Biochemist: The target is a peptidase A2 domain-containing protein from Halanaerobiaceae.

Target sequence: MTFKIQIKDNLPFVQMKVQYKDKEKMLKNVLVDTGSASSILKGELVREIGIKPEPEDILGSVRGVGGSEFVYIKRVDLLSIGDIIVDDFKIDVGEMDYGFDIDAIIGMDFLQKTGAIIDLHNCSISR

Starting minibinder: NIAMTRSFLLKSQAAFLQYVAAGDKRGIRSALKIMEDVIEDIEDPELKKMAQEMLEKNREIAAQQ

Predicted starting complex, target first:
């Protein structure tokens, strides 16, 4: 099946479901970014499903053009964009205060693992 | 676990100070946010008080940036 990519400010966005410890949330503004090595969730949004930094979490630093993002790493039980699904996935969680409406970034780790096919001409994503 | 929480706070503190030394304002802000979130859930009252004092000193340092 194919699922719609919504173009916002000339960037590709999808909706993505996150499941953590029997709770779930639909993230509505998820940027698809082949230029990012890793995927990251906005901490403020996923707090409602119990995702928060815990003493056992691994800490990280993701460096970008505007500076570094200090992150903690979680194993979420499921990520899905329609029927593009990954279980037991390591993902970064950070503040992600970028001045525009973004709930998460999915990067090469997700895209390569799922075998996602991005059709920017038809604005669709599939596996 | 009190020992794991102390370790988390020390690693976060080390990262915070490295960001301060580098003038990395986004790193500073994001490190403070993660420290705030972990501290909120500390159950041991003495550890929580010490961690809150550390956070307040870090906020003062960040305000000078």

Structural biologist: Every structure and binding outcome here comes from computation, not experiment.

Biochemist: What does S to P at binder position 30 do?

Structural biologist: S30, in helix 2, touches target F70 and hydrogen-bonds to its backbone. Proline is predicted to impair binding severely, and no reliable bound arrangement emerges. It probably distorts the helix, besides removing the hydroxyl.

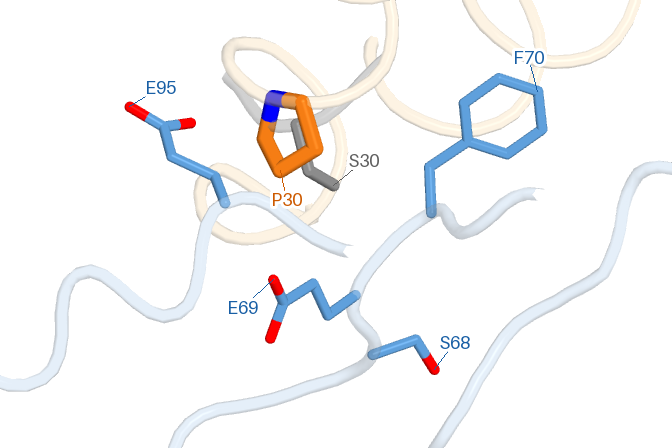
S to P at position 30 near target F70, with the old side chain gray, the new one orange and target residues blue. Throughout, dashed lines are the polar contacts of just the one model drawn; the text goes by what most predictions agree on, which may be fewer bonds.

Biochemist: And I to S at position 34?

Structural biologist: I34, also in helix 2, rests against target P53, F70, V71 and Y72. The calculation strongly disfavors serine and cannot place the binder with confidence. A small polar group likely leaves this hydrophobic patch uncovered.

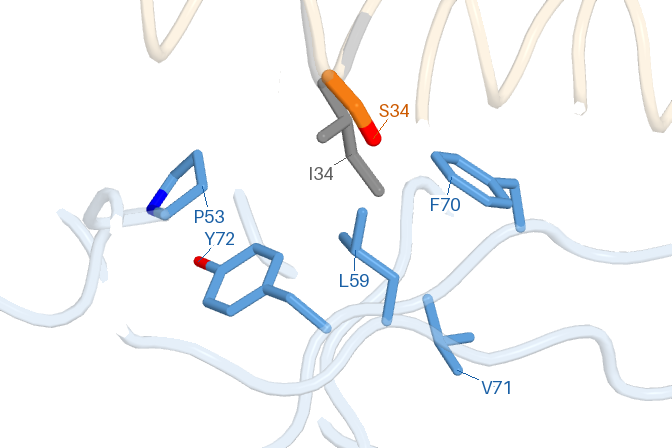
I to S at position 34, overlaid on the earlier pose by target P53, F70 and Y72.

Biochemist: What about T to M at position 5, S to V at 30 and D to N at 37 together?

Structural biologist: T5 in helix 1 touches target P55, S30 bonds to the target's F70 backbone, and D37 meets target P53 and forms a salt bridge with R47. The set is heavily disfavored, leaving the pose uncertain. Losing a hydroxyl and a charge may matter, but no single change can be blamed.

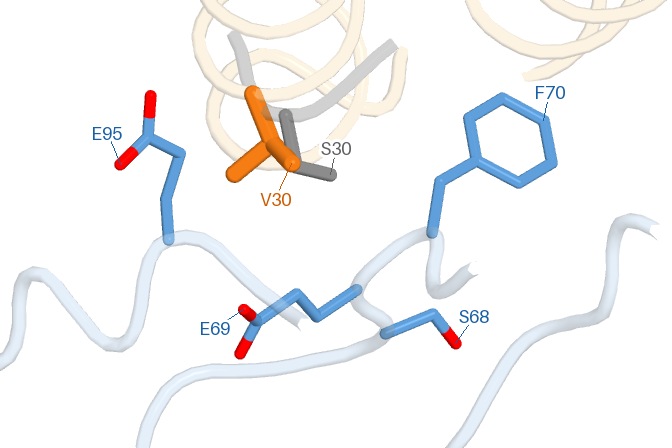
S to V at position 30, near target E69 and F70.

Biochemist: Suppose we change S to W at position 30.

Structural biologist: Replacing that serine beside target F70 is predicted to impair binding greatly. Tryptophan still bonds to the F70 backbone and reaches target G43, Y72, V93, G94 and E95, but binder S12 loses F70, and Y19 loses S61 and S68. Its bulk seems to displace helix 1.

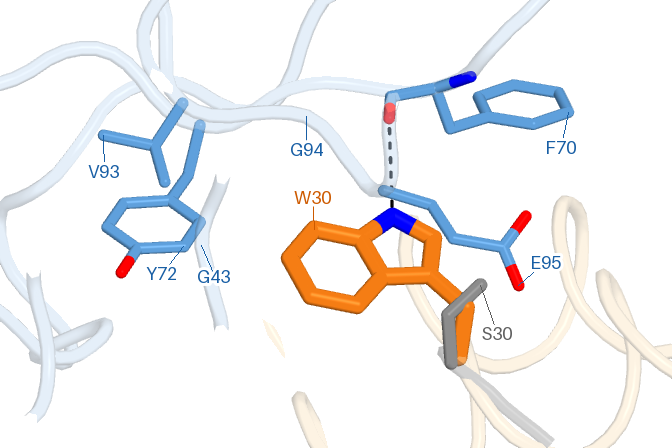
S to W at position 30, with the old binder overlaid on the new pose, by target F70, Y72 and E95.

Biochemist: How does A to W at position 31 fare?

Structural biologist: A31 in helix 2 touches target F70. Tryptophan is strongly disfavored. It still meets F70, but binder S12 and A15 lose that ring and F8 loses target E54, suggesting that it crowds out helix 1.

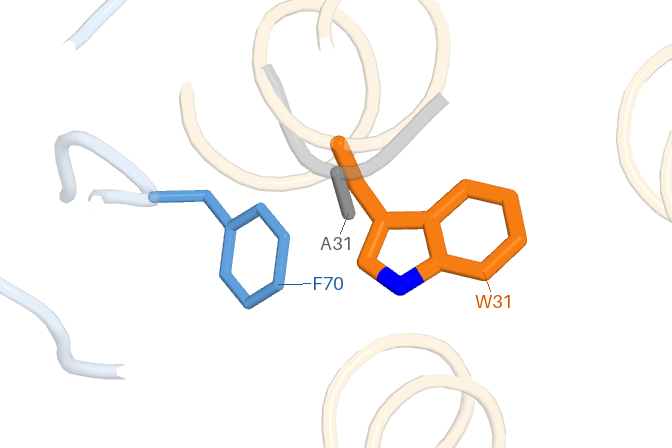
A to W at position 31, beside target F70.

Biochemist: Take R to E at position 29, D to G at 37 and D to Y at 41.

Structural biologist: Along helix 2, R29 touches target E95, while D37 and D41 pair with target R47 and K52. Predicted binding falls sharply, with no dependable pose. Lost salt bridges, repulsion from E95 and a helix-loosening glycine could each contribute.

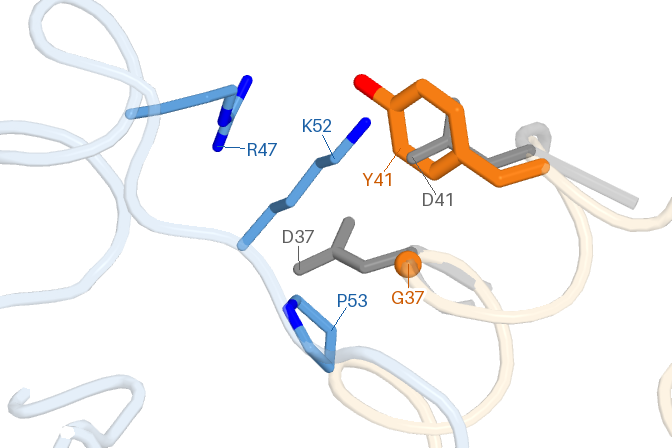
D to Y at position 41 and D to G at 37, near target R47, K52 and P53.

Biochemist: What of A to S at position 14?

Structural biologist: A14 in helix 1 has no lasting target contact. Predicted binding is essentially unchanged. Serine makes none either, and the starting design remains the baseline.

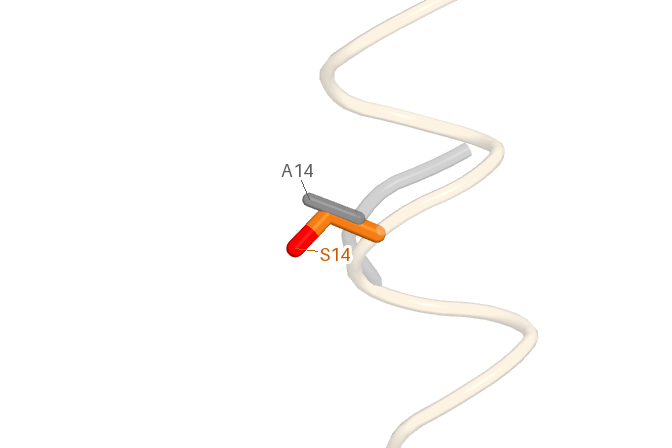
A to S at position 14, with no target residue close enough to draw.

Biochemist: And A to V at position 31?

Structural biologist: This is the alanine against target F70. The calculation favors valine, which enters the baseline. It keeps F70, while binder K11, R26 and S30 gain target L59, G67 and E69, respectively. Valine plausibly fills a space too small for tryptophan.

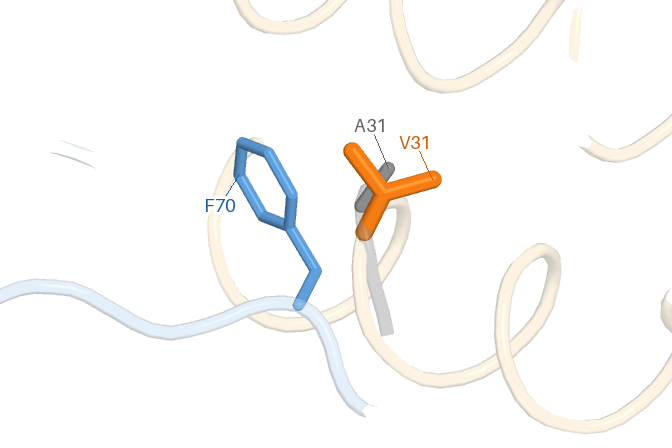
A to V at position 31, beside target F70.

Biochemist: What happens with R to K at position 29?

Structural biologist: In the baseline, R29 forms a salt bridge with target E95 and bonds to the D97 backbone. The calculation is about indifferent, so arginine stays. Lysine touches both and bridges to D97 instead, so either positive side chain appears to suit this acidic patch.

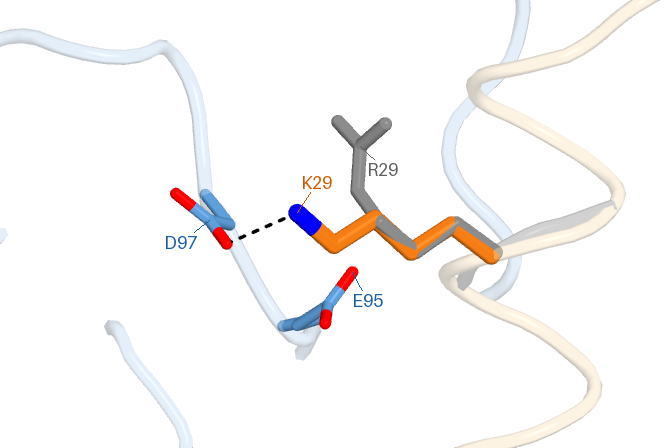
R to K at position 29, near target E95 and D97.

Biochemist: How about S to L at position 12?

Structural biologist: S12 in helix 1 lies against target F70. Leucine is predicted to impair binding. It adds target L59, but binder T5 loses P55, K11 loses L59 and R29 loses its D97 bond. The larger group may nudge the binder out of position.

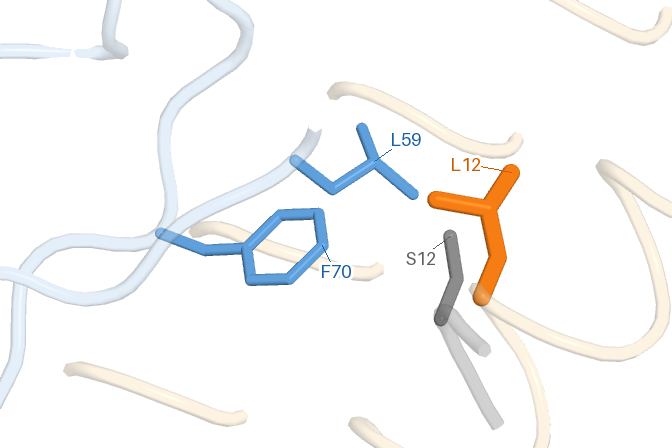
S to L at position 12, near target L59 and F70.

Biochemist: And G to L at position 27?

Structural biologist: G27 in helix 2 makes a backbone-to-backbone hydrogen bond with target S68. Leucine is strongly disfavored. It touches target S68, E69 and F70, but that bond disappears, and binder M4 and T5 lose target P55. Glycine probably permits a close approach that leucine blocks.

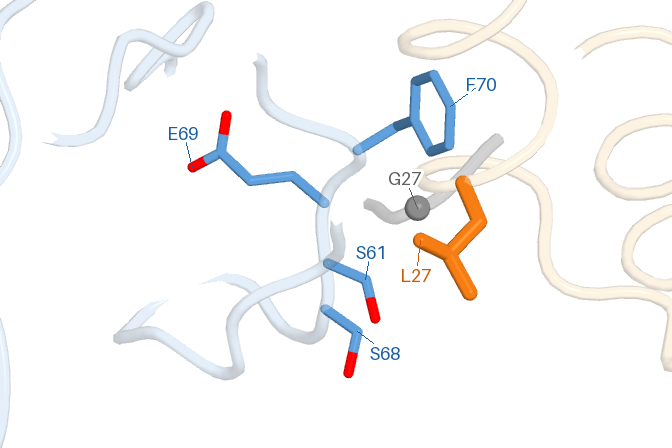
G to L at position 27, near target S68, E69 and F70.

Biochemist: Consider A to T at position 14, I to V at 34 and K to N at 57.

Structural biologist: Neither A14 nor helix 3's K57 steadily meets the target, whereas I34 covers target P53, F70, V71 and Y72. The combination is predicted to improve binding and becomes the baseline. V34 keeps all but V71, and T14 and N57 stay clear. These contacts don't explain the gain, and no change earns separate credit.

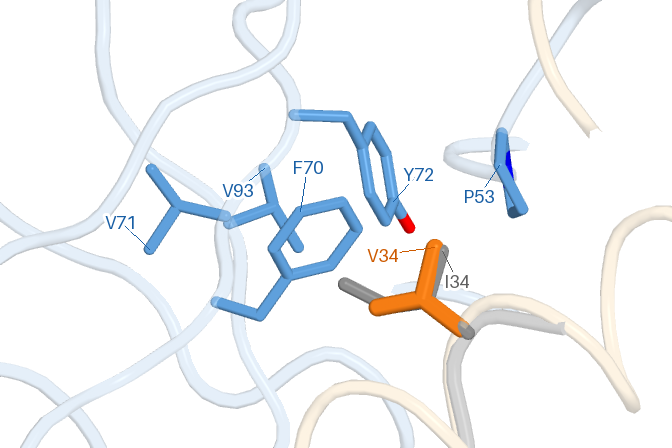
I to V at position 34, near target P53, F70, V71 and Y72.

Biochemist: What does R to Y at position 26 do?

Structural biologist: R26 in helix 2 lies along target G66, G67, S68 and Y98. The calculation disfavors tyrosine. It keeps G67 and Y98 and bonds to the target's D97 backbone, but gives up G66 and S68. A flexible, positive side chain may fit better here.

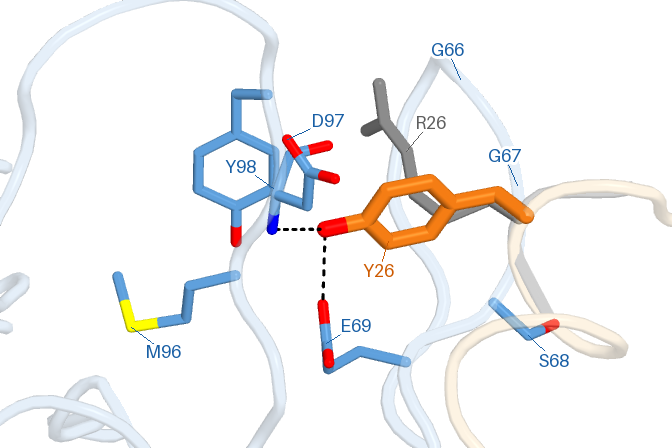
R to Y at position 26, near target G66, G67, D97 and Y98.

Biochemist: What about F to Y at position 8, Y to L at 19 and G to R at 27?

Structural biologist: F8 covers target P53, E54, P55 and L59. Y19 bonds to target S61 and touches S68 and F70, while G27 bonds to S68. Together the changes are predicted to impair binding severely, and no trustworthy pose results. Crowding at 27 would echo the leucine design, though the other changes may contribute.

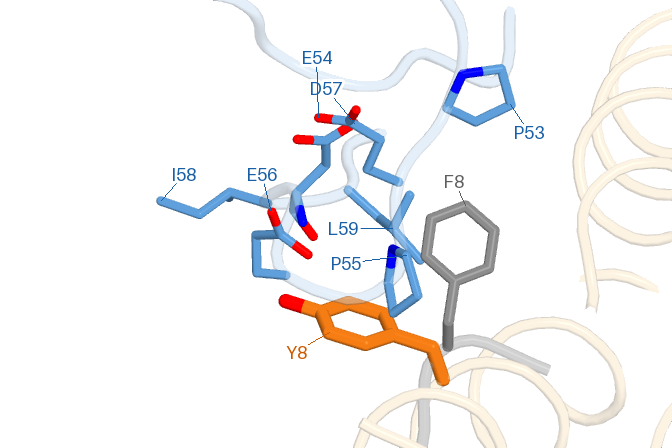
F to Y at position 8, overlaid on the earlier pose by target P53, P55 and L59.

Biochemist: And D to K at position 41?

Structural biologist: D41 forms a salt bridge with target K52. The reversal is heavily disfavored. Lysine still touches K52, but the bridge is gone, and like charges presumably repel.

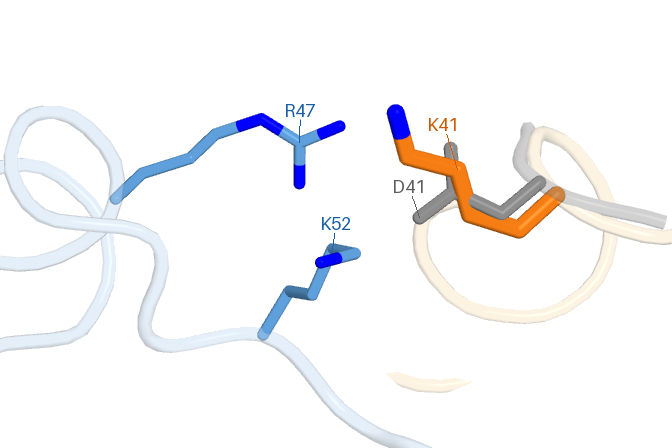
D to K at position 41, near target R47 and K52.

Biochemist: How does V to F at position 38 fare?

Structural biologist: V38 in helix 2 touches target P53. Phenylalanine is predicted to improve binding and joins the baseline. It spans target P53, E54 and P55, and binder S30 gains a bond to E69, although T5 loses P55. The ring likely covers this proline-rich loop more fully.

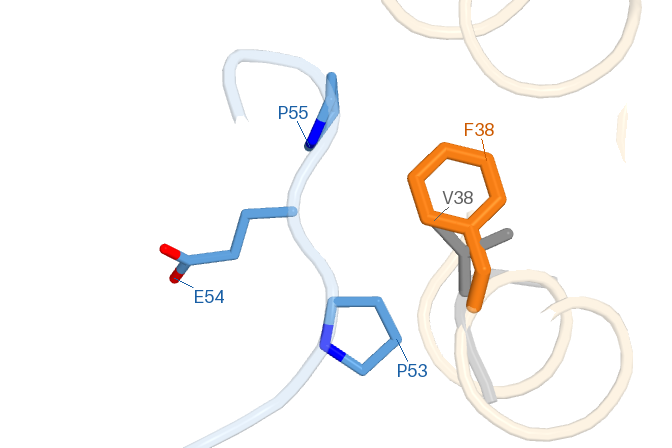
V to F at position 38, near target P53, E54 and P55.

Biochemist: What of E to D at position 40?

Structural biologist: E40 in helix 2 only grazes target R47. The calculation shows no real preference, so glutamate stays. Aspartate keeps both the charge and the marginal contact.

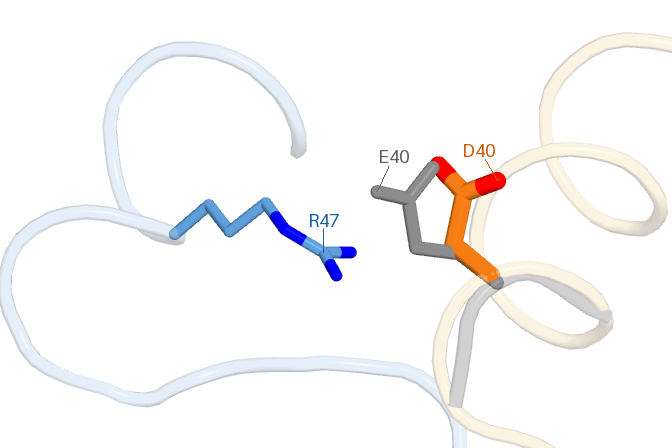
E to D at position 40, near target R47.

Biochemist: And D to I at position 24?

Structural biologist: D24, in the loop before helix 2, touches target G67 and hydrogen-bonds to S68's side chain and backbone. Predicted binding drops steeply. Isoleucine touches both residues but cannot make those bonds, which probably anchor the loop.

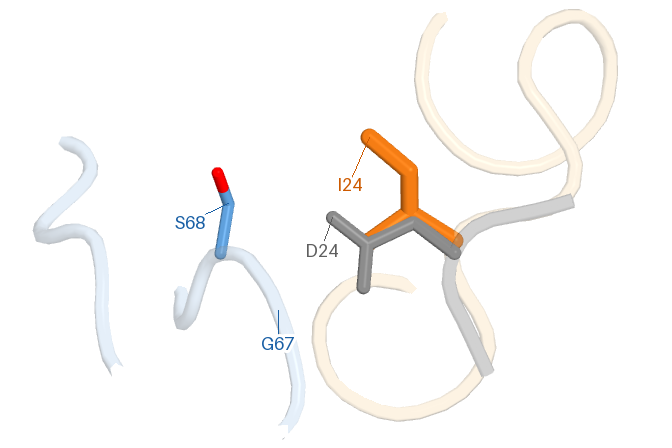
D to I at position 24, near target G67 and S68.

Biochemist: Which design is best overall?

Structural biologist: The one carrying T14, V31, V34, F38 and N57. It is predicted to bind far better than the start, with a confidently modelled interface.

Final sequence: NIAMTRSFLLKSQTAFLQYVAAGDKRGIRSVLKVMEDFIEDIEDPELKKMAQEMLENNREIAAQQ

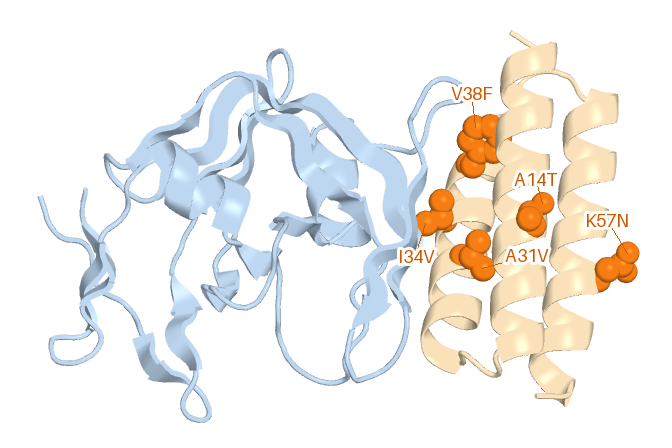
The final complex, with the target pale blue, the binder pale orange and side chains differing from the start as orange spheres.

Biochemist: So what does this target want from a binder?

Structural biologist: The predictions favor a snug fit around target F70: small residues at binder positions 12 and 30, valine at 31, and a hydrophobic side chain at 34. Aromatic rings at 8 and 38 cover the target's P53 to P55 loop. Binder D24 and G27 hydrogen-bond to target S68, and Y19 to S61. Arginine suits 26, a positive residue at 29 complements target E95 and D97, and an acid at 41 pairs with target R47 and K52.

The calculation disfavors bulk at 12, 27, 30 and 31, proline at 30, serine at 34, loss of the hydrogen bonds at 24 and charge reversal at 41. Extra contacts from one side chain tend not to help predicted binding when neighbors lose theirs.